A nanobody against a bacterial Trm112 family protein

The nanobody covered a surface of this bacterial Trm112 family protein made largely of loops, together with part of a helix and a short strand. Acidic and basic side chains lay there among aliphatic ones, and the binder's CDR3 ran alongside the target's C-terminal tail. All structures and binding effects described here were computed, and none was measured.

Target sequence: MPIKDELLKILCCPVSKETVRMMTKKELEQVNSHITDSSCILIEFRSVGGEIIDQKLEEGLITIDEKIIYQVRNNIPHMIPEQGIYVPIDFQFTQLEAT

Starting nanobody: QVQLVESGGGLVQAGGSLRLSCAASGNISDVYVMGWYRQTPGSQRELVATIVAKNNIFAGNTNYVDSVKGRFTISGDNAKNTVYLQMSSLKPEDTAVYYCNLRDVDYSRYEVYQYWGQGTQVTVSS

Here is the predicted structure of the unmutated complex.
Amino acid sequence: MPIKDELLKILCCPVSKETVRMMTKKELEQVNSHITDSSCILIEFRSVGGEIIDQKLEEGLITIDEKIIYQVRNNIPHMIPEQGIYVPIDFQFTQLEAT
Amino acid sequence: QVQLVESGGGLVQAGGSLRLSCAASGNISDVYVMGWYRQTPGSQRELVATIVAKNNIFAGNTNYVDSVKGRFTISGDNAKNTVYLQMSSLKPEDTAVYYCNLRDVDYSRYEVYQYWGQGTQVTVSS
């Protein structure tokens, strides 16, 4: 069961206090392609606790300002502060272009 | 449909100041991010600053690229649905086209829709 909109709007990042949203499918694919591509050494995703992220994400929550990701597994958000995943400062997500 | 209108660019001497404005109009959701990007010829647009809006309030959650921290300030005016970029201590390296950006969050579809202004030129002479 997907996470309801009302819950998402009140959830906060335990690190930055910023509200979160679900990652888009495009965003998830972009992150996972960098995580699983051993030739991609320019972009490193690292947890708040210091671990390098080397397994692809199933789903994610991301702060509205696009700075921190939390994994969602089996529709359960894993919002433990040390397990937050920093988005590198120079990583820019592609979004849907509106006309 | 969202429209963004930038103003405030121009020519300024190094050390000077400019204030960019971006007015947003149209059907915008409860949660969105407005910001400024800049681009020089031959490069990708780079993030300069963002500010989060929730329930039509610019809540003060702001982000800046390191090269502008302490010199640029992003702010918003809720009544005018307008964001500003106050640029101080300008350097020739700040010369670029500055684009207003809005990222509108669709919670129900798990999508983000991006809108761009037409850009405004900022030129900093030495």
């Amino acid at each position: 069961m997907p996470i309801k909109d009302e819950l998402l709007k009140i959830l906060c990042c335990p690190v930055s206090k910023e509200t979160v949203r679900m990652m888009t499918k495009k965003e998830l694919e972009q992150v996972n392609s960098h995580i699983t591509d051993s030739s991609c050494i320019l972009i490193e995703f690292r947890s708040v606790g210091g671990e390098i992220i080397d397994q692809k994400l199933e789903e994610g929550l991301i702060t509205i300002d696009e700075k921190i990701i939390y994994q969602v597994r089996n529709n359960i958000p894993h919002m433990i502060p040390e397990q937050g995943i920093y988005v590198p400062i120079d990583f820019q997500f592609t979004q849907l272009e509106a006309t | 449909q969202v429209q963004l209108v930038e103003s405030g660019g121009g020519l300024v001497q190094a050390g000077g100041s400019l204030r960019l404005s971006c007015a947003a109009s149209g059907n915008i959701s409860d949660v969105y991010v407005m910001g400024w990007y800049r681009q020089t010829p031959g490069s990708q647009r780079e993030l300069v600053a963002t500010i989060v809006a929730k329930n039509n309030i610019f809540a003060g959650n702001t982000n800046y690229v390191d090269s502008v921290k302490g010199r640029f300030t992003i702010s918003g005016d809720n009544a005018k649905n307008t964001v500003y970029l106050q640029m101080s201590s300008l350097k020739p390296e700040d010369t670029a086209v500055y684009y207003c950006n809005l990222r509108d969050v669709d919670y129900s579809r798990y999508e983000v829709y991006q809108y761009w202004g037409q850009g405004t030129q900022v030129t900093v002479s030495s």

Residues are numbered sequentially along each chain, not by an antibody convention. Every swap was made in the binder, and each mutant was compared with the parent, the best design up to that point.

1. With tyrosine 107 to lysine and serine 108 to glycine, both in CDR3, the mutant was predicted to come out about level with the parent. Tyr107 had lain against the target's Asp5, Leu8, Lys9 and Arg21 and hydrogen-bonded to its Val20 backbone, whereas neither new residue held a steady contact. Gains elsewhere, including a bond from binder Arg109 to the target's Ile3 backbone, may have compensated. The parent was retained.

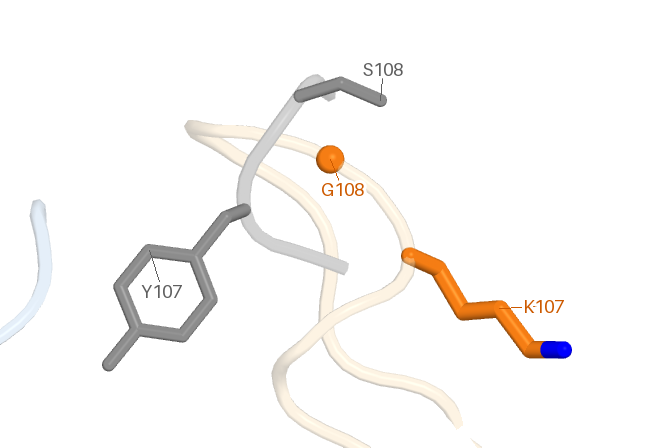
Tyrosine 107 to lysine and serine 108 to glycine, with the old binder laid on the new pose, old side chains gray, new ones orange and no target residue (otherwise blue) near enough to draw. The close-ups each come from a single predicted structure, whose polar contacts are dashed; the discussion ignores those that don't recur across predictions.

2. Arginine 103 to threonine and tyrosine 110 to phenylalanine, in CDR3, sharply decreased the predicted affinity. No reliable pose emerged. Threonine could not reproduce the salt bridge to target Glu66, and phenylalanine lacked the hydroxyl of a tyrosine that had bonded to the target's Ile3 backbone. Either loss could have mattered.

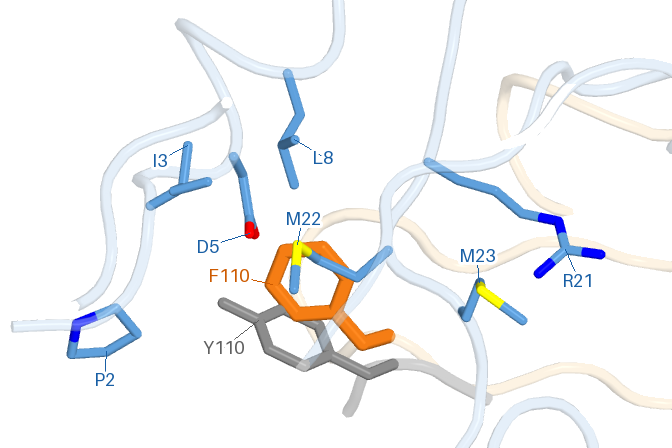
Tyrosine 110 to phenylalanine on the parent's pose, near target Ile3 and Met22.

3. The mutant carrying arginine 103 to alanine and valine 112 to tyrosine was severely impaired in modelled binding, and could not be placed with confidence. The charge facing target Glu66 was again removed, while a large ring replaced a compact CDR3 valine that had fitted against target Arg21 and Gln95.

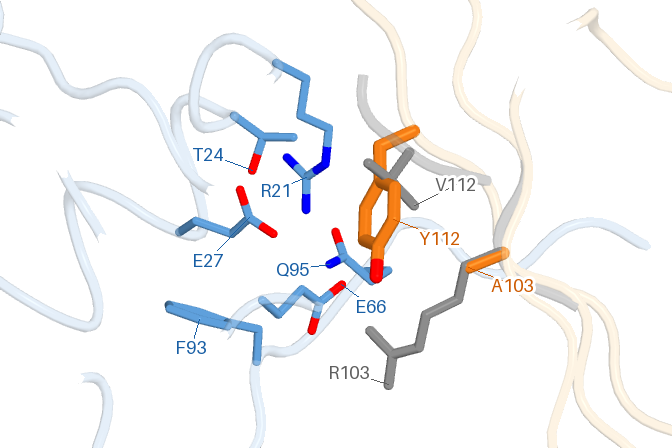
Arginine 103 to alanine and valine 112 to tyrosine on the parent's pose, near target Arg21, Glu66 and Gln95.

4. Valine 31 to isoleucine, in CDR1, with arginine 103 to lysine appeared highly unfavorable to predicted binding. Val31 had touched target Ile64, and lysine preserved the charge opposite target Glu66. Both swaps were conservative, so the old contacts did not explain why the pose became uncertain.

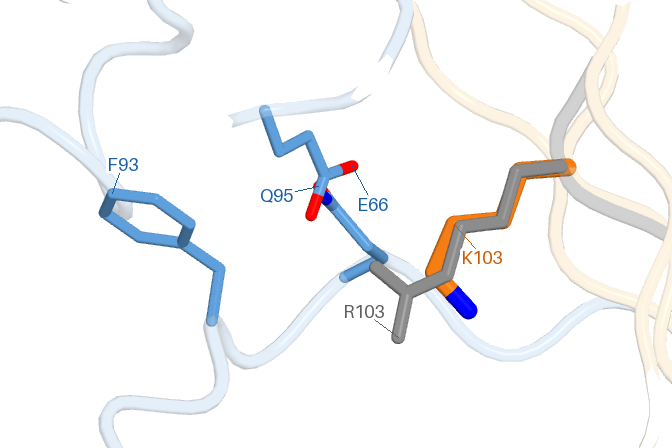
Arginine 103 to lysine on the parent's pose, near target Glu66, Phe93 and Gln95.

5. After valine 112 to leucine and tyrosine 113 to aspartate, computed binding deteriorated greatly, leaving no dependable pose. In the parent, Val112 had paired backbone to backbone with target Leu96, and Tyr113 had covered that leucine. A carboxylate probably suited this nonpolar spot poorly, though the larger residue at 112 may have contributed.

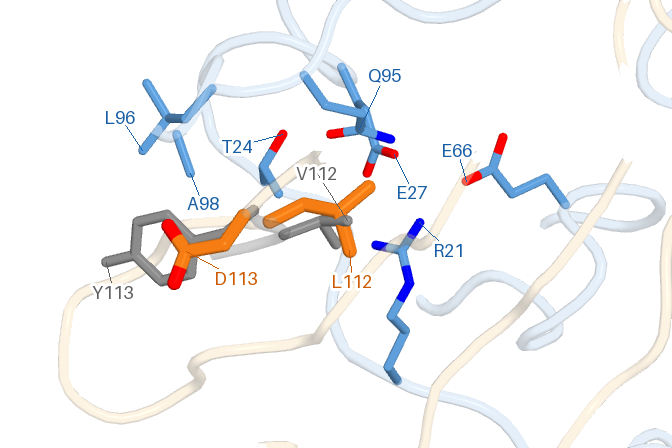
Valine 112 to leucine and tyrosine 113 to aspartate on the parent's pose, near target Arg21, Gln95 and Leu96.

6. The serine 108 to glutamate mutant was expected to come out ahead of the parent. Serine had only grazed target Asp5, and glutamate brought a like charge close to it, which would ordinarily repel. The contacts did not account for the gain. This mutant became the parent.

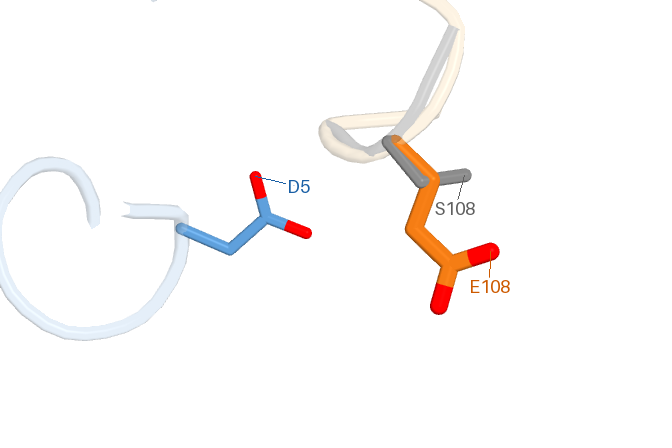
Serine 108 to glutamate beside target Asp5.

7. Arginine 103 to asparagine with glutamine 114 to methionine greatly lowered the computed affinity, and no convincing pose remained. Neutral asparagine gave up the ion pair with target Glu66. Gln114, in CDR3, had bonded to the target's Glu97 and to the backbone at Leu96 and Ala98; methionine could in principle keep the backbone pairing but lacked the polar amide.

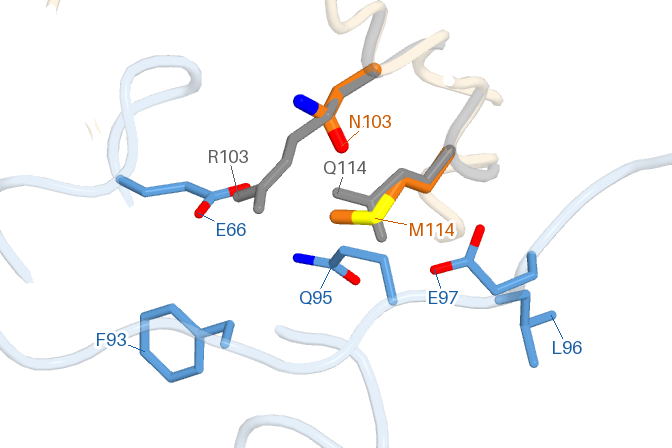
Arginine 103 to asparagine and glutamine 114 to methionine on the parent's pose, near target Glu66, Gln95 and Glu97.

8. The mutant with arginine 103 to lysine and tyrosine 115 to leucine showed improved predicted binding. Lysine kept the salt bridge to target Glu66. Leu115, at the end of CDR3, scarcely reached target Ala98, where the tyrosine had rested, but binder Tyr113 took up that contact. Two framework hydrogen bonds to the tail were lost. Lysine was evidently acceptable here, unlike in mutant 4, where the parent and accompanying swap differed. Both swaps were carried forward, although neither could be credited alone.

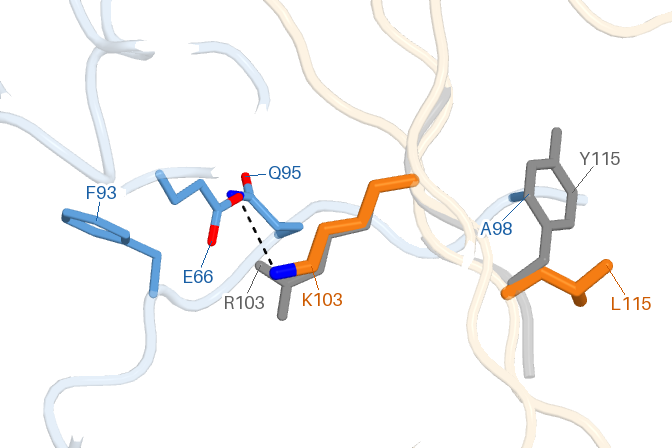
Arginine 103 to lysine and tyrosine 115 to leucine near target Glu66, Gln95 and Ala98.

9. Lysine 54 to isoleucine, in CDR2, seemed very unfavorable to modelled binding. The lysine had formed a salt bridge with target Glu18, hydrogen-bonded to Thr19 and leaned on Ile64. Isoleucine could supply only nonpolar contact, and the lack of a credible pose after this single swap suggested that the polar interactions anchored the binder.

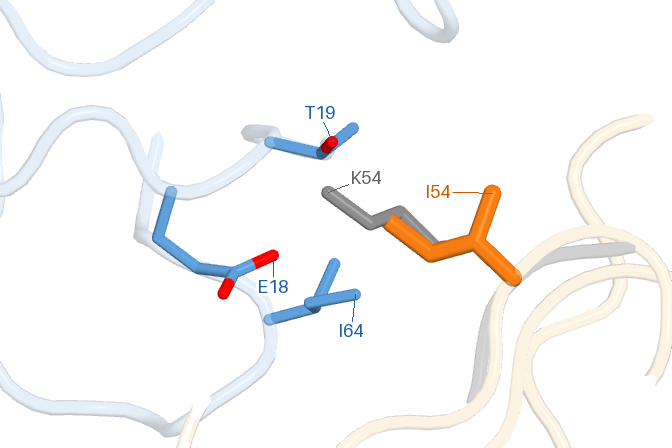
Lysine 54 to isoleucine on the parent's pose, near target Glu18, Thr19 and Ile64.

10. Following aspartate 30 to glutamate, in CDR1, and tyrosine 107 to glutamate, predicted binding deteriorated. Position 30 had no lasting contact before or after. Glu107 lost the tyrosine's packing on target Leu8, Lys9 and Arg21 and its bond to the Val20 backbone, and paired steadily with neither basic residue. That loss was a plausible cause, although mutant 1 had absorbed a similar one.

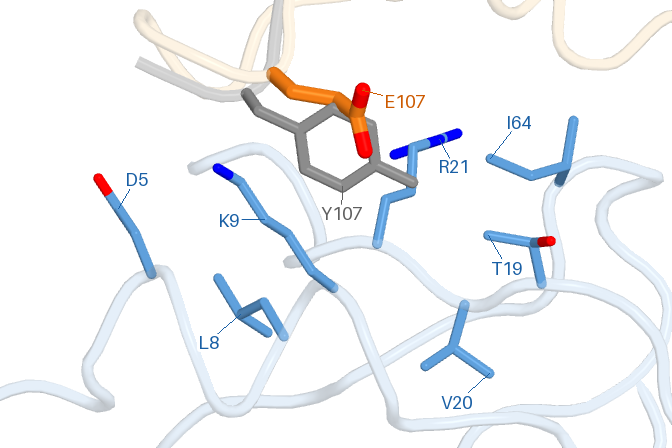
Tyrosine 107 to glutamate near target Leu8, Lys9, Val20 and Arg21.

11. Tyrosine 32 to asparagine, in CDR1, with lysine 103 to arginine was expected to fall behind the parent. Neither residue at 32 engaged the target consistently, and arginine bridged to target Glu66 as lysine had. The contacts left the decline unexplained.

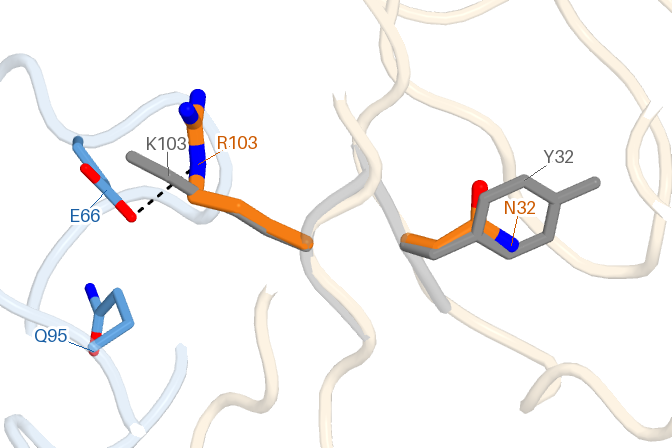
Tyrosine 32 to asparagine and lysine 103 to arginine, with target Glu66 and Gln95.

12. Tyrosine 113 to valine and glutamine 114 to glutamate cut the modelled affinity steeply, with no trustworthy pose. Valine offered less surface than the ring that had spanned target Leu96 and Ala98, and glutamate introduced an acid near target Glu97. Either might have loosened the pairing with the tail.

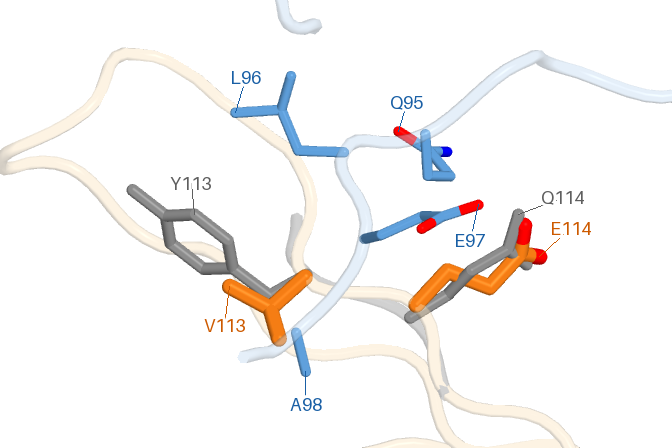
Tyrosine 113 to valine and glutamine 114 to glutamate on the parent's pose, along target Gln95, Leu96, Glu97 and Ala98.

13. The mutant bearing valine 105 to histidine and glutamate 111 to alanine, both in CDR3, was badly impaired in computed binding. Histidine still met target Arg21, but alanine only brushed target Leu96, against which the glutamate had packed. Binder Tyr107 also lost target Leu8, and binder Lys54 lost Ile64, hinting that the loops sat less snugly.

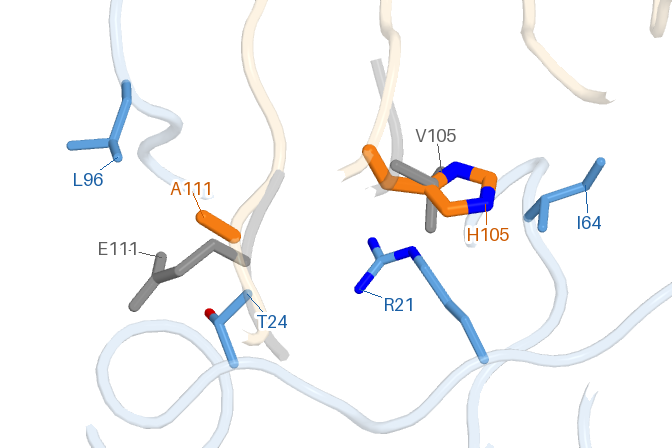
Valine 105 to histidine and glutamate 111 to alanine near target Arg21, Thr24, Ile64 and Leu96.

14. Lysine 103 to histidine appeared strongly unfavorable to predicted binding and yielded no reliable pose. Histidine, shorter and mostly neutral at physiological pH, presumably could not sustain the salt bridge to target Glu66. Made alone, this swap gave the clearest support for a long cation there.

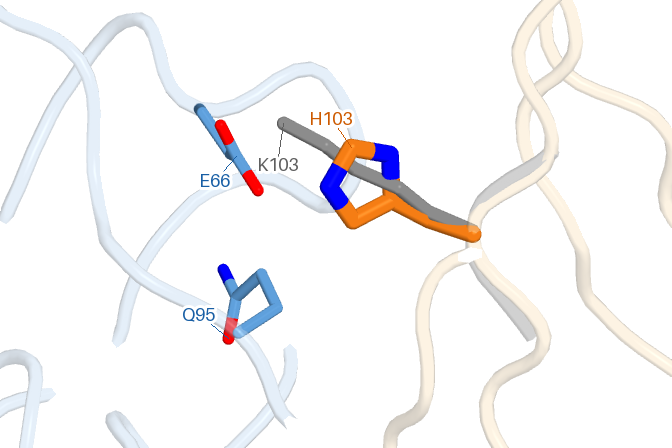
Lysine 103 to histidine on the parent's pose, near target Glu66 and Gln95.

15. After tyrosine 110 to aspartate, modelled binding deteriorated sharply. The tyrosine had rested on target Met22, whereas aspartate lay against target Thr24 and Lys25 and bonded to the latter's backbone. The pose shifted, and binder Lys54 lost its salt bridge to target Glu18. The new local contacts apparently came at the expense of a distant anchor.

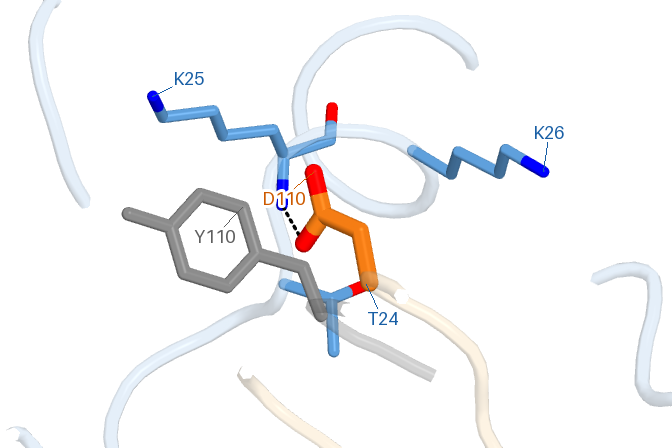
Tyrosine 110 to aspartate, with the old binder laid on the new pose, near target Thr24, Lys25 and Lys26.

16. Valine 31 to tyrosine with tyrosine 110 to arginine was predicted to come out ahead of the parent. Tyr31 packed against target Lys9 and Thr19 in place of Ile64, which binder Val105 now touched. Arg110 kept the contact with target Met22 and hydrogen-bonded to the Ile3 backbone, a dual role suited to a long chain tipped with donors. The two contributions could not be separated, and both swaps entered the parent.

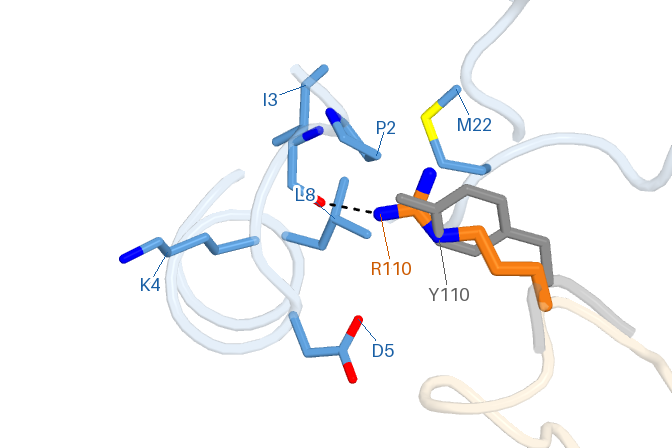
Tyrosine 110 to arginine near target Ile3, Asp5 and Met22.

17. Valine 52 to alanine, in CDR2, and tyrosine 107 to leucine greatly decreased the predicted affinity. Of the valine's target partners, Glu18, Ile64 and Asp65, alanine kept only Ile64; of the tyrosine's, leucine kept only Arg21. The bridge from binder Lys54 to target Glu18 also broke. Smaller side chains probably left both patches underfilled.

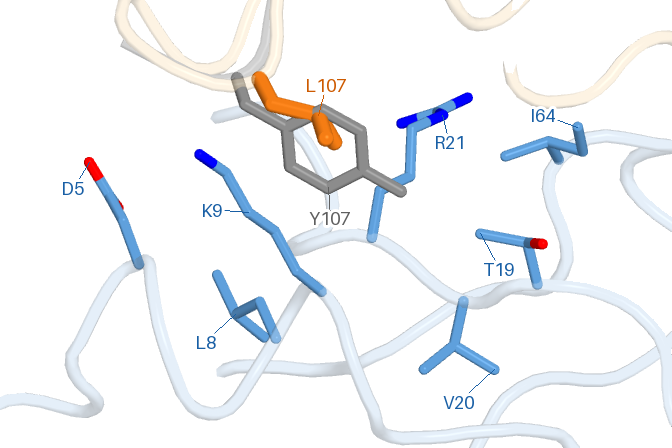
Tyrosine 107 to leucine near target Leu8, Lys9, Val20 and Arg21.

18. The arginine 110 to glutamate mutant was heavily impaired in modelled binding. Like aspartate before it, glutamate left target Met22 for Lys25, and the pose moved. The bond to the target's Ile3 backbone, which a carboxylate could not donate, was lost, and binder Tyr31 parted from target Lys9 and Thr19. An acid here seemed to draw the loop out of place.

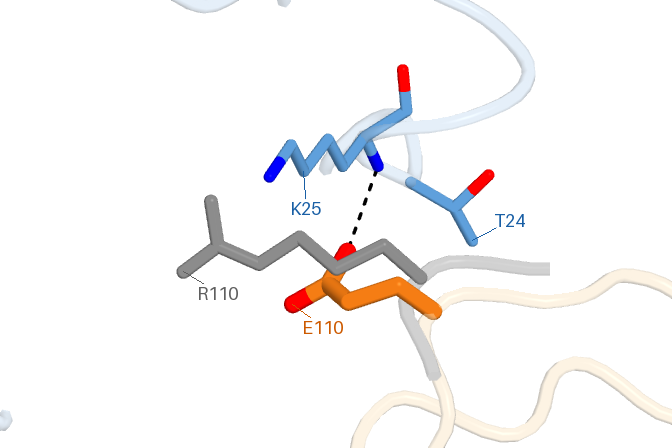
Arginine 110 to glutamate, with the old binder laid on the new pose, near target Thr24 and Lys25.

19. Lysine 103 to glycine with arginine 110 to leucine seemed deeply unfavorable to computed binding, and the pose was left uncertain. Glycine removed the salt bridge to target Glu66, and the leucine side chain could not bond to the target's Ile3 backbone. Given mutant 14, the first loss might have sufficed.

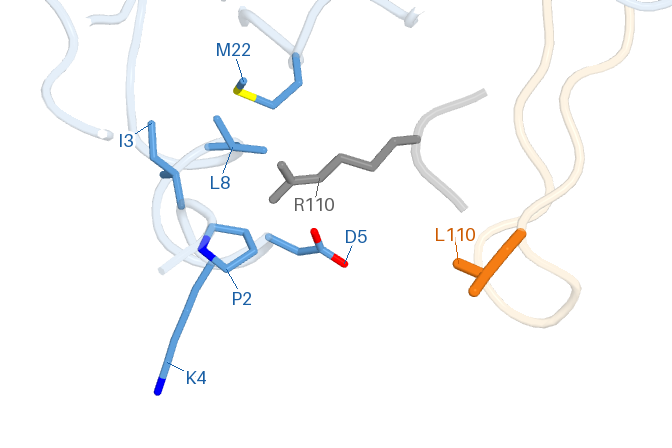
Arginine 110 to leucine on the parent's pose, near target Ile3, Leu8 and Met22.

Mutant 16 was the best design overall, with a confidently modelled interface and far better predicted binding than the start. It carried valine 31 to tyrosine, arginine 103 to lysine, serine 108 to glutamate, tyrosine 110 to arginine and tyrosine 115 to leucine.

Final nanobody: QVQLVESGGGLVQAGGSLRLSCAASGNISDYYVMGWYRQTPGSQRELVATIVAKNNIFAGNTNYVDSVKGRFTISGDNAKNTVYLQMSSLKPEDTAVYYCNLKDVDYERREVYQLWGQGTQVTVSS

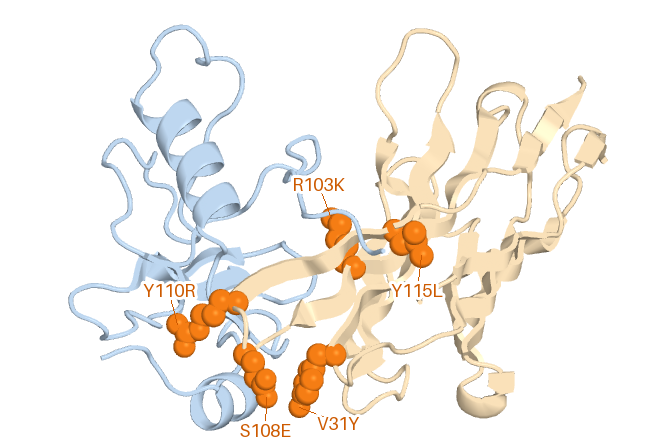
The whole final complex, with the target pale blue, the binder pale orange and side chains that differ from the start as orange spheres.

The predictions favored two cationic anchors on the binder: lysine at 54 against target Glu18, and lysine or arginine at 103 against target Glu66. At 110 they favored a long or aromatic hydrogen-bond donor, arginine or tyrosine, able to lie on target Met22 and reach the Ile3 backbone. Glutamate was favored over serine at 108, for no visible reason.

Evidence from paired swaps was less certain. It supported tyrosine at 31 against target Lys9 and Thr19, valines at 52 and 105 near target Ile64, and tyrosine at 107 across target Leu8, Lys9 and Arg21, although that ring was once replaced without net cost. It also favored leaving binder Glu111, Val112, Tyr113 and Gln114 intact along the target's tail. The changes to avoid, by these predictions, were loss of either anchoring charge, an acid at 110, and altered size or charge in the stretch paired with the tail.